Fitting a nanobody to a lipocalin-like domain

A protein surface of strands and loops poses a double problem: a binder must cover greasy side chains while replacing the water it strips from polar groups. Our target, a lipocalin-like domain-containing protein from Hymenobacter, offers such a surface, and our binder is a 124-residue nanobody. All structures and binding effects here are computed, with none measured.

Target sequence: MRNLFTRTVLFALFLATPAALTSCQDPIDCGCTPPPVEPVTSAALTRIATWWLNEASNAGQTTSTDAIKDRYSMQFKPDGTYTQTMLADGTTYAGAWMLMGTDNRILHLTDHKGAAQEYNVDGVNADKLVYRRAGKNNQSDIFSFGATRK

Starting nanobody: QVQLVESGGSLVQPGGSLRLSCAASGRTSSIRLVGWFRQAPGKEREFVAAINWRGGAPNYADSAKGRFTLSRDNTKNTVYLQMNSLKPDDTAVYYCAATTKPGNEVGEGSFDYWGQGTQVTVSS

Numbering runs sequentially along each chain, without an antibody scheme. At the start, binder Asn104, Glu105 and Val106 in CDR3 lie against target Ser42 and the strand from Trp97 to Met100, while binder Asn52 in CDR2 reaches target Asp79. Each variant is compared with its parent, the best design so far.

1. Leu33Ile is predicted to be an affinity-neutral change. Leucine at this CDR1 position has no steady target contact, and its isomer only grazes target Met98. Binder Arg32 gains a hydrogen bond to the backbone of target Pro78, but these additions apparently count for little, and the parent stays.

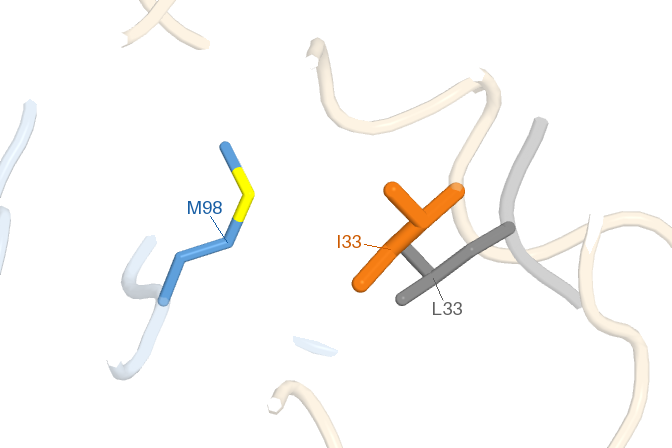
Leu33Ile beside target Met98, with the old side chain gray, the new one orange and target residues blue. In every panel, a dashed line is a polar contact in that particular model; the text follows the consensus of the predictions, so the two can differ.

2. In silico, Ala50Tyr/Gly103Thr/Val106Ile should lower affinity for the target. In the parent, binder Val106 rests on target Met98 and Met100 and pairs its backbone with Leu99; binder Gly103 brushes target Ser42, and Ala50 makes no steady contact. The variant has no reliable pose. Every replacement is larger, so crowding is plausible, though we cannot say where.

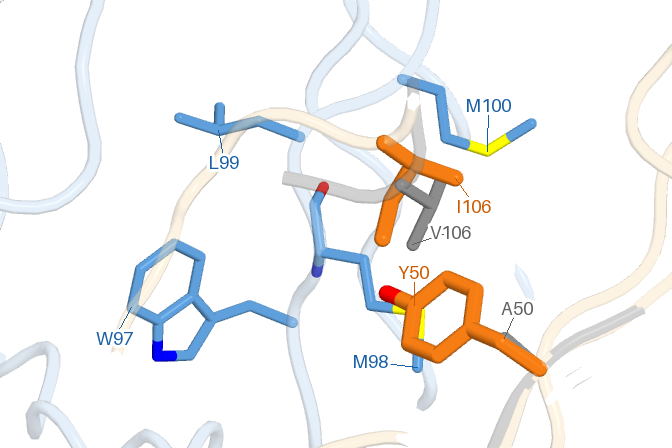
Val106Ile and Ala50Tyr laid onto the parent's pose, near target Trp97, Met98, Leu99 and Met100.

3. The Asn52Thr/Ala57Phe/Asn104His variant is expected to bind much less avidly than the parent. It replaces the asparagines that hydrogen-bond to the target backbone at Asp79 and Trp97, and puts a ring at CDR2 position 57, previously out of steady contact. The model cannot place it with confidence. Disturbing polar anchors in both loops may be the cause, but no change is isolated.

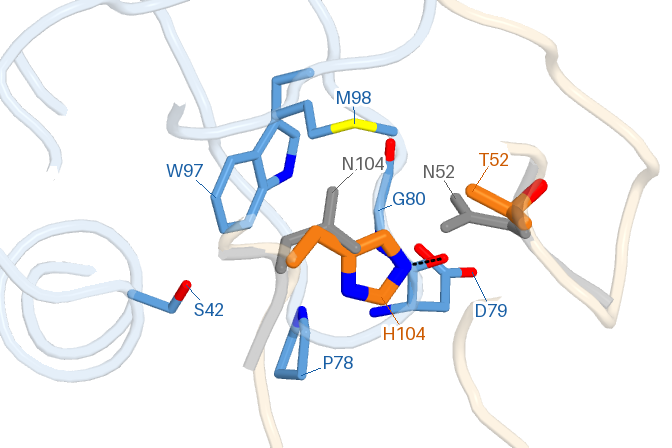
Asn104His and Asn52Thr with target Ser42, Asp79, Trp97 and Met98.

4. Computed for Arg32Phe: essentially unaltered binding. The CDR1 arginine has no steady partner in this parent, and phenylalanine merely skims target Pro78. Binder Asn104 adds contact with target Gly80, and binder Glu105 a hydrogen bond to the target's own Asn104. The ring probably buries too little surface to matter, and it is not kept.

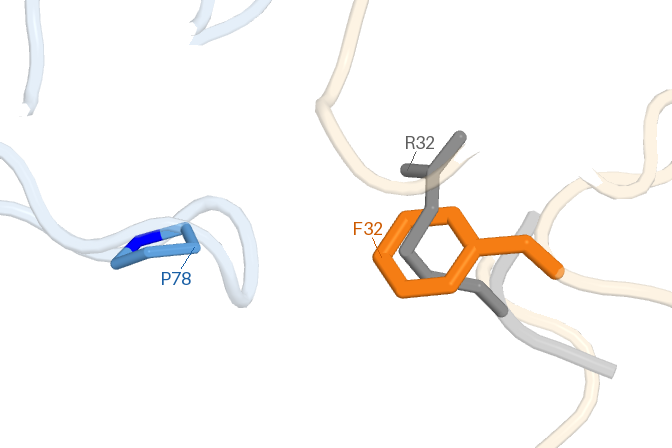
Arg32Phe beside target Pro78.

5. Ala50Val/Asn104Tyr/Glu105Val is predicted to reduce affinity sharply, and it yields no dependable pose. In the parent, binder Asn104 lies on target Trp97 and Met98, while Glu105 hydrogen-bonds to target Ser42 and its backbone. Valine's side chain cannot make such bonds, which may contribute, but the added bulk at binder positions 50 and 104 is also a suspect.

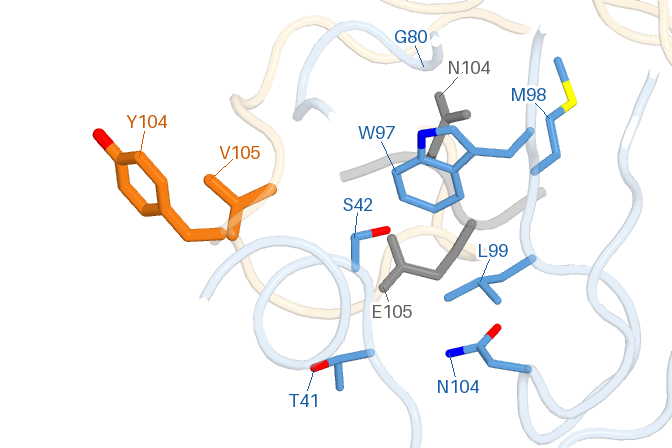
Asn104Tyr and Glu105Val laid onto the parent's pose, near target Ser42, Trp97, Met98 and Leu99.

6. In silico, Asn52His should raise affinity for the target. The CDR2 asparagine hydrogen-bonds to the backbone of target Asp79; histidine preserves that bond and also packs against the residue. An imidazole combines a hydrogen-bond donor with a flat face, which probably lets it satisfy this loop and cover it at once. This variant becomes the parent.

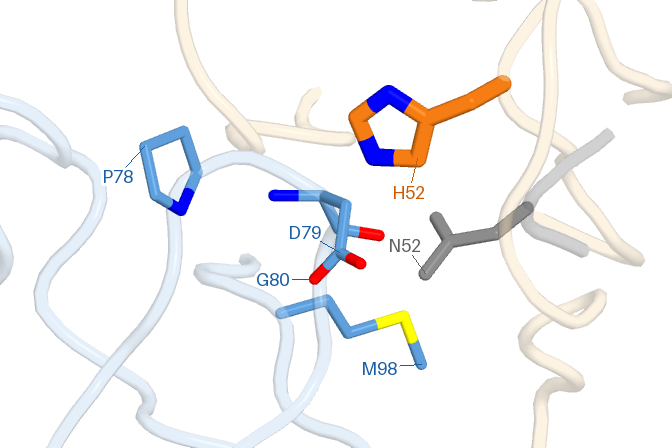
Asn52His with target Pro78, Asp79, Gly80 and Met98.

7. The His52Arg variant is predicted to bind less avidly than the parent. Arginine still lies against target Asp79, but its hydrogen bond moves to the backbone of Pro78, and no salt bridge appears despite the nearby acid. The longer, more flexible side chain seems to overshoot the partner that asparagine and histidine reach, so histidine stays.

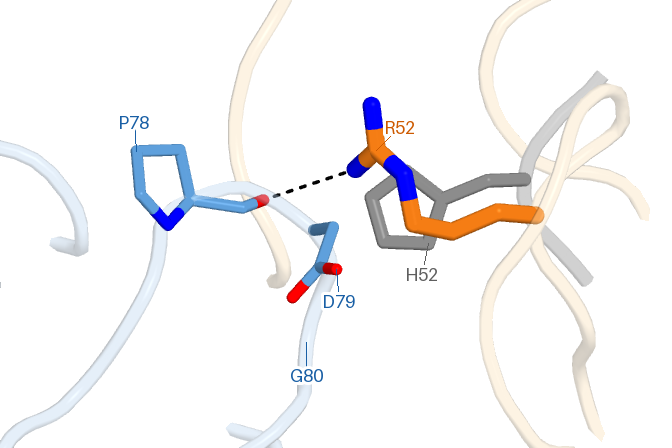
His52Arg with target Pro78, Asp79 and Gly80.

8. Computed for Leu33Ile/Gly55Ala/Asn104Tyr: much tighter binding. Binder Tyr104 retains asparagine's backbone bonds to target Ser42 and Leu99 and its packing on Trp97 and Met98. It trades the hydrogen bond to Trp97 for one to the Asp79 backbone and spreads over Asp79 and Gly80, as a ring tipped with a hydroxyl can. Binder Ile33 now rests on target Met98, and Ala55 in CDR2 grazes target Ala96.

The pose also shifts. Binder His52 moves its packing from target Asp79 to Gly80 and Met98 and adds a bond to the Gly80 backbone. Binder Arg32 bonds to the backbone of target Pro78, while binder Phe47 and Asn59 leave Met98. Tyrosine is an attractive explanation, but it is not isolated, and it fared poorly with different companions in variant 5. All three changes pass into the new parent.

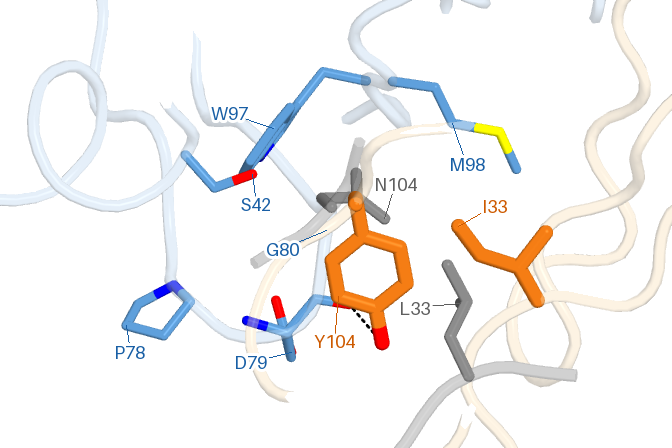
Asn104Tyr and Leu33Ile with target Ser42, Asp79, Gly80, Trp97 and Met98.

9. Ala55Lys/Ala57Gly/Tyr104Phe is predicted to reduce affinity. Without the hydroxyl, binder position 104 loses its bond to target Asp79, and it also leaves Met98. Binder His52 gives up its bonds to the Asp79 and Gly80 backbone for one to Trp97. Binder Lys55 reaches target Thr81, and Gly57 replaces alanine's packing on target Thr110 with a backbone bond. The loosened hold on the Asp79 loop may outweigh these gains.

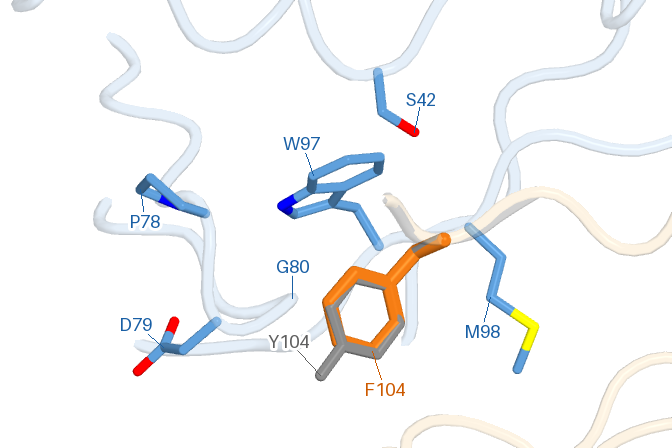
Tyr104Phe with target Ser42, Asp79, Gly80, Trp97 and Met98.

10. In silico, Gly103Arg/Tyr104Gln/Glu105Gly should lower affinity greatly. No trustworthy pose emerges. This stretch of CDR3 loses the ring that covers target Gly80, Trp97 and Met98, along with the glutamate that holds Ser42, and gains a long cation where glycine sat close to Ser42. Any of these could unseat the loop.

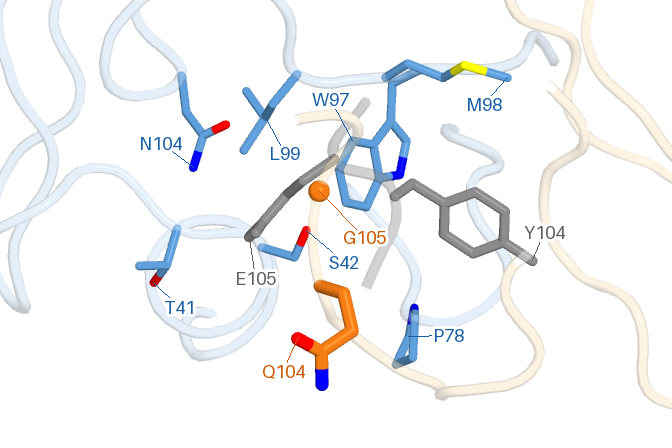
Tyr104Gln and Glu105Gly laid onto the parent's pose, near target Ser42, Trp97, Met98, Leu99 and Asn104.

11. The His52Asp/Pro58Asn/Asn59Ile variant is expected to bind far less avidly than the parent, and its placement is uncertain. In the parent's CDR2, His52 bonds to the backbone of target Asp79 and Gly80, the Pro58 backbone bonds to target His108, and Asn59 lies against Met100 and His108. Aspartate would bring negative charge near Asp79, and removing proline could loosen the loop; these effects cannot be separated.

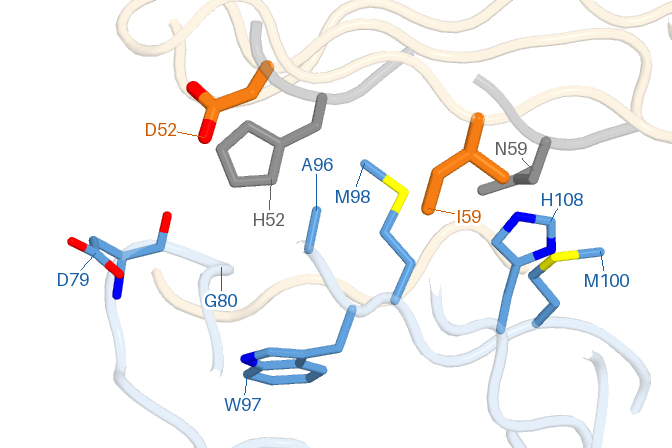
Asn59Ile and His52Asp with target Asp79, Gly80, Met98, Met100 and His108.

12. Computed for Ala57Glu/Gly103Phe/Glu105Tyr: much weaker binding. Again the model finds no convincing pose. A charge replaces the binder methyl group resting on target Thr110, and aromatic rings replace the glycine and glutamate beside target Ser42. Space near that serine may be limited, although position 57 could also be responsible.

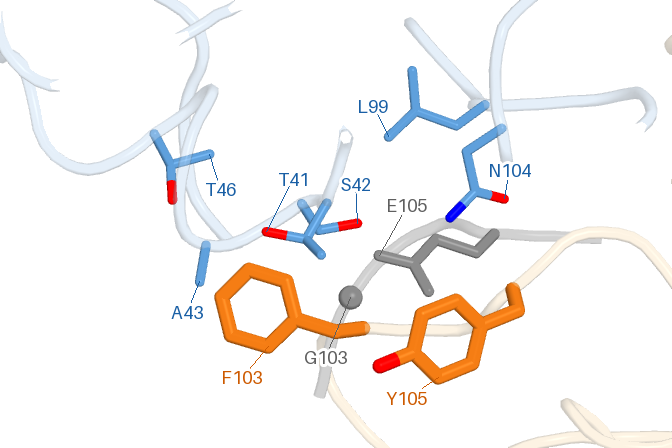
Glu105Tyr and Gly103Phe laid onto the parent's pose, near target Thr41, Ser42, Leu99 and Asn104.

13. Arg54Lys is predicted to leave affinity about the same. Neither side chain at this CDR2 position holds a steady target contact. The positive charge is conserved and there is no evident interaction to lose, so the parent keeps arginine.

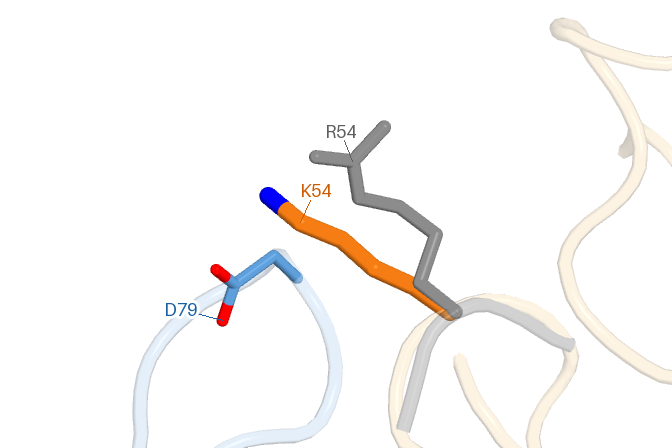
Arg54Lys with target Asp79.

14. In silico, Gly109Glu should not appreciably alter affinity. This part of CDR3 lies away from the target before and after the change. The new carboxylate presumably stays in water, and it is not carried forward.

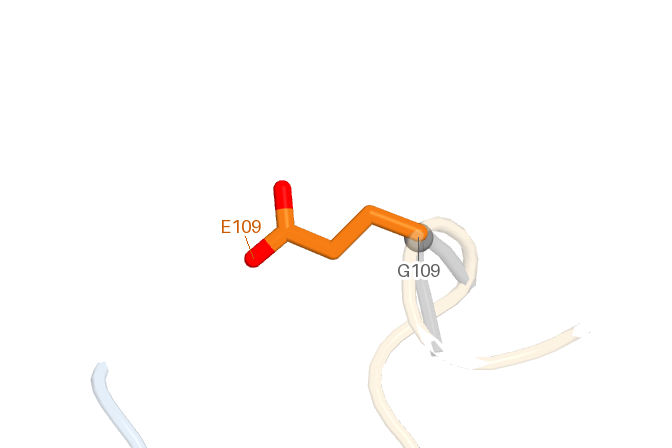
Gly109Glu, with no target residue close enough to be drawn.

15. The Ile51Val variant is predicted to bind much less avidly than the parent. Both side chains at this CDR2 position only skim target Met98, and binder Ala57 even gains a backbone bond to target Thr110. The contacts do not explain the drop. Isoleucine may support the loop from within the nanobody, but that is conjecture.

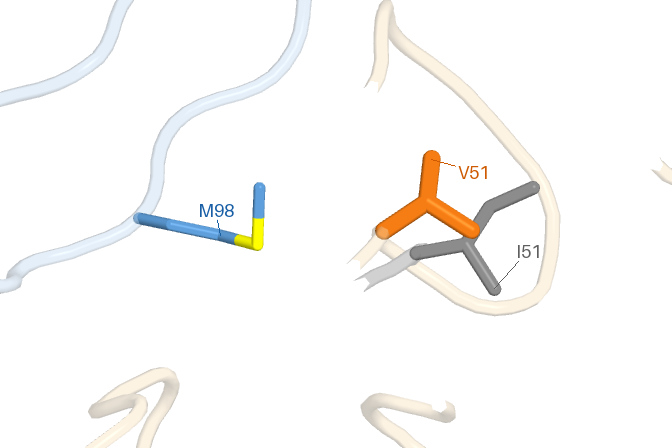
Ile51Val beside target Met98.

16. Computed for Pro58Ile/Asn59His/Tyr104Leu: far weaker binding. Binder Leu104 keeps the backbone bonds to target Ser42 and Leu99 but loses Asp79 and Met98. Binder Ile58 lacks proline's bond to target His108, His52 loses its bonds to target Asp79 and Gly80, and Ala57 leaves target Thr110. Binder His59 does bond to His108 and spread along target Ala96 to Met98, and binder Phe47 and Ala50 reach the methionines, but binder Asp62 approaches the like-charged target Glu118. As in variant 9, new packing seems poor compensation for releasing the Asp79 loop.

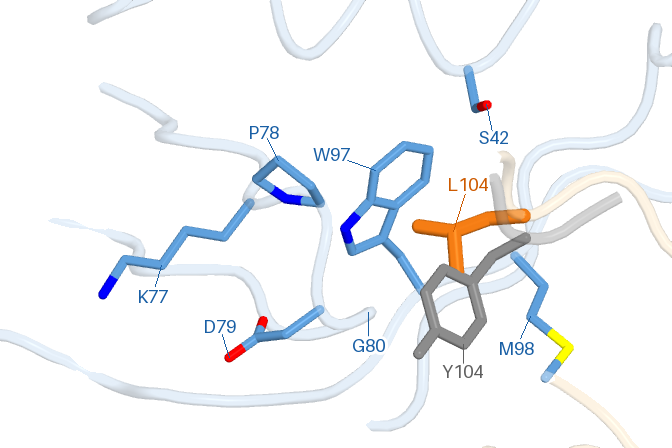
Tyr104Leu with target Ser42, Asp79, Gly80, Trp97 and Met98.

17. Lys101Arg is predicted to be affinity-neutral. Although it sits in CDR3, neither residue engages the target steadily. Arginine's extra hydrogen-bonding capacity apparently finds no partner, and the parent stands.

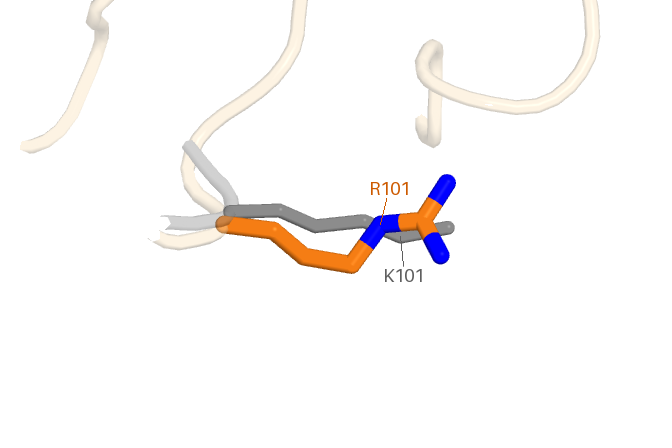
Lys101Arg, with no target residue near enough to be drawn.

18. In silico, Arg32Lys/Ile33Leu/Ser110Ala should lower affinity substantially. Binder Lys32 loses arginine's bond to the backbone of target Pro78. Binder Leu33 still rests on target Met98, but His52 and Tyr104 withdraw from it, and binder Pro58 loses its bond to target His108. Binder position 110 has no steady contact either way. Positions 32 and 33 tolerated changes in the starting design, so CDR1 may matter more in the shifted pose, though an indirect effect of Ser110Ala remains possible.

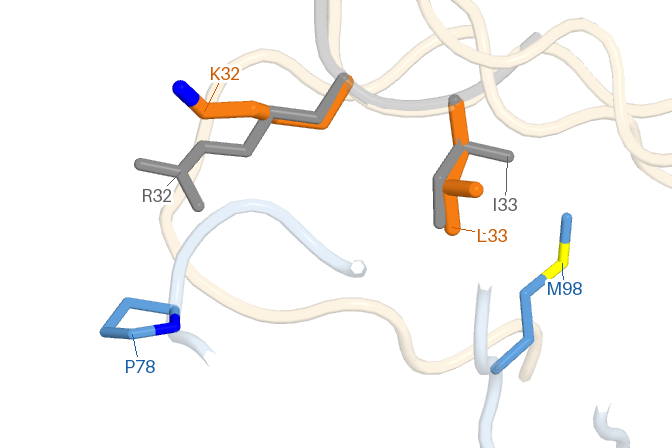
Ile33Leu and Arg32Lys with target Pro78 and Met98.

The best design is variant 8, which carries Leu33Ile/Asn52His/Gly55Ala/Asn104Tyr. It has a confidently modelled interface and is predicted to bind far more tightly than the starting nanobody.

Final sequence: QVQLVESGGSLVQPGGSLRLSCAASGRTSSIRIVGWFRQAPGKEREFVAAIHWRAGAPNYADSAKGRFTLSRDNTKNTVYLQMNSLKPDDTAVYYCAATTKPGYEVGEGSFDYWGQGTQVTVSS

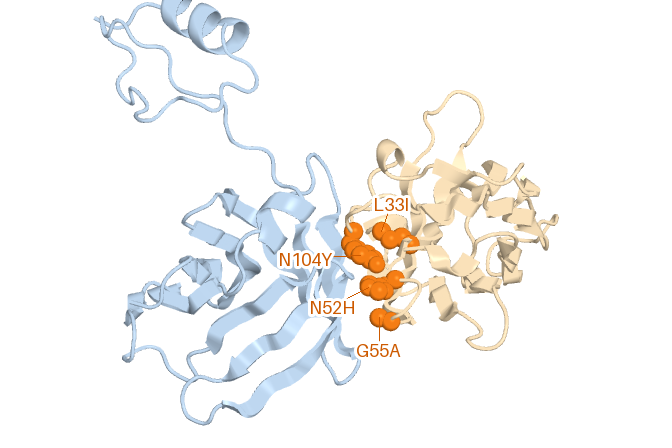
The final complex, with the target pale blue, the binder pale orange and side chains that differ from the start as orange spheres.

The predictions favor a binder that satisfies the backbone of the target's Pro78 to Gly80 segment while covering Met98. Histidine at binder position 52 has the clearest support, from single changes. Tyrosine at 104 offers a similar pairing of ring and donor, flanked by Arg32 and a hydrophobic Ile33, although that evidence comes from combinations. In CDR3, the binder backbone pairs with target Leu99, Glu105 accepts hydrogen bonds from target Ser42, and Val106 covers target Met100. Toward the edge, binder Ala57, Pro58 and Asn59 meet target Thr110 and His108, and framework Lys65 forms a salt bridge with target Glu118.

The predictions disfavor arginine at binder position 52 and shortening Ile51 to valine. They also argue, less specifically, against combinations that enlarge Gly103, replace Glu105 or Pro58, or remove the hydroxyl or ring of Tyr104. The substitutions tried at binder positions 54, 101 and 109 are computed to make little difference.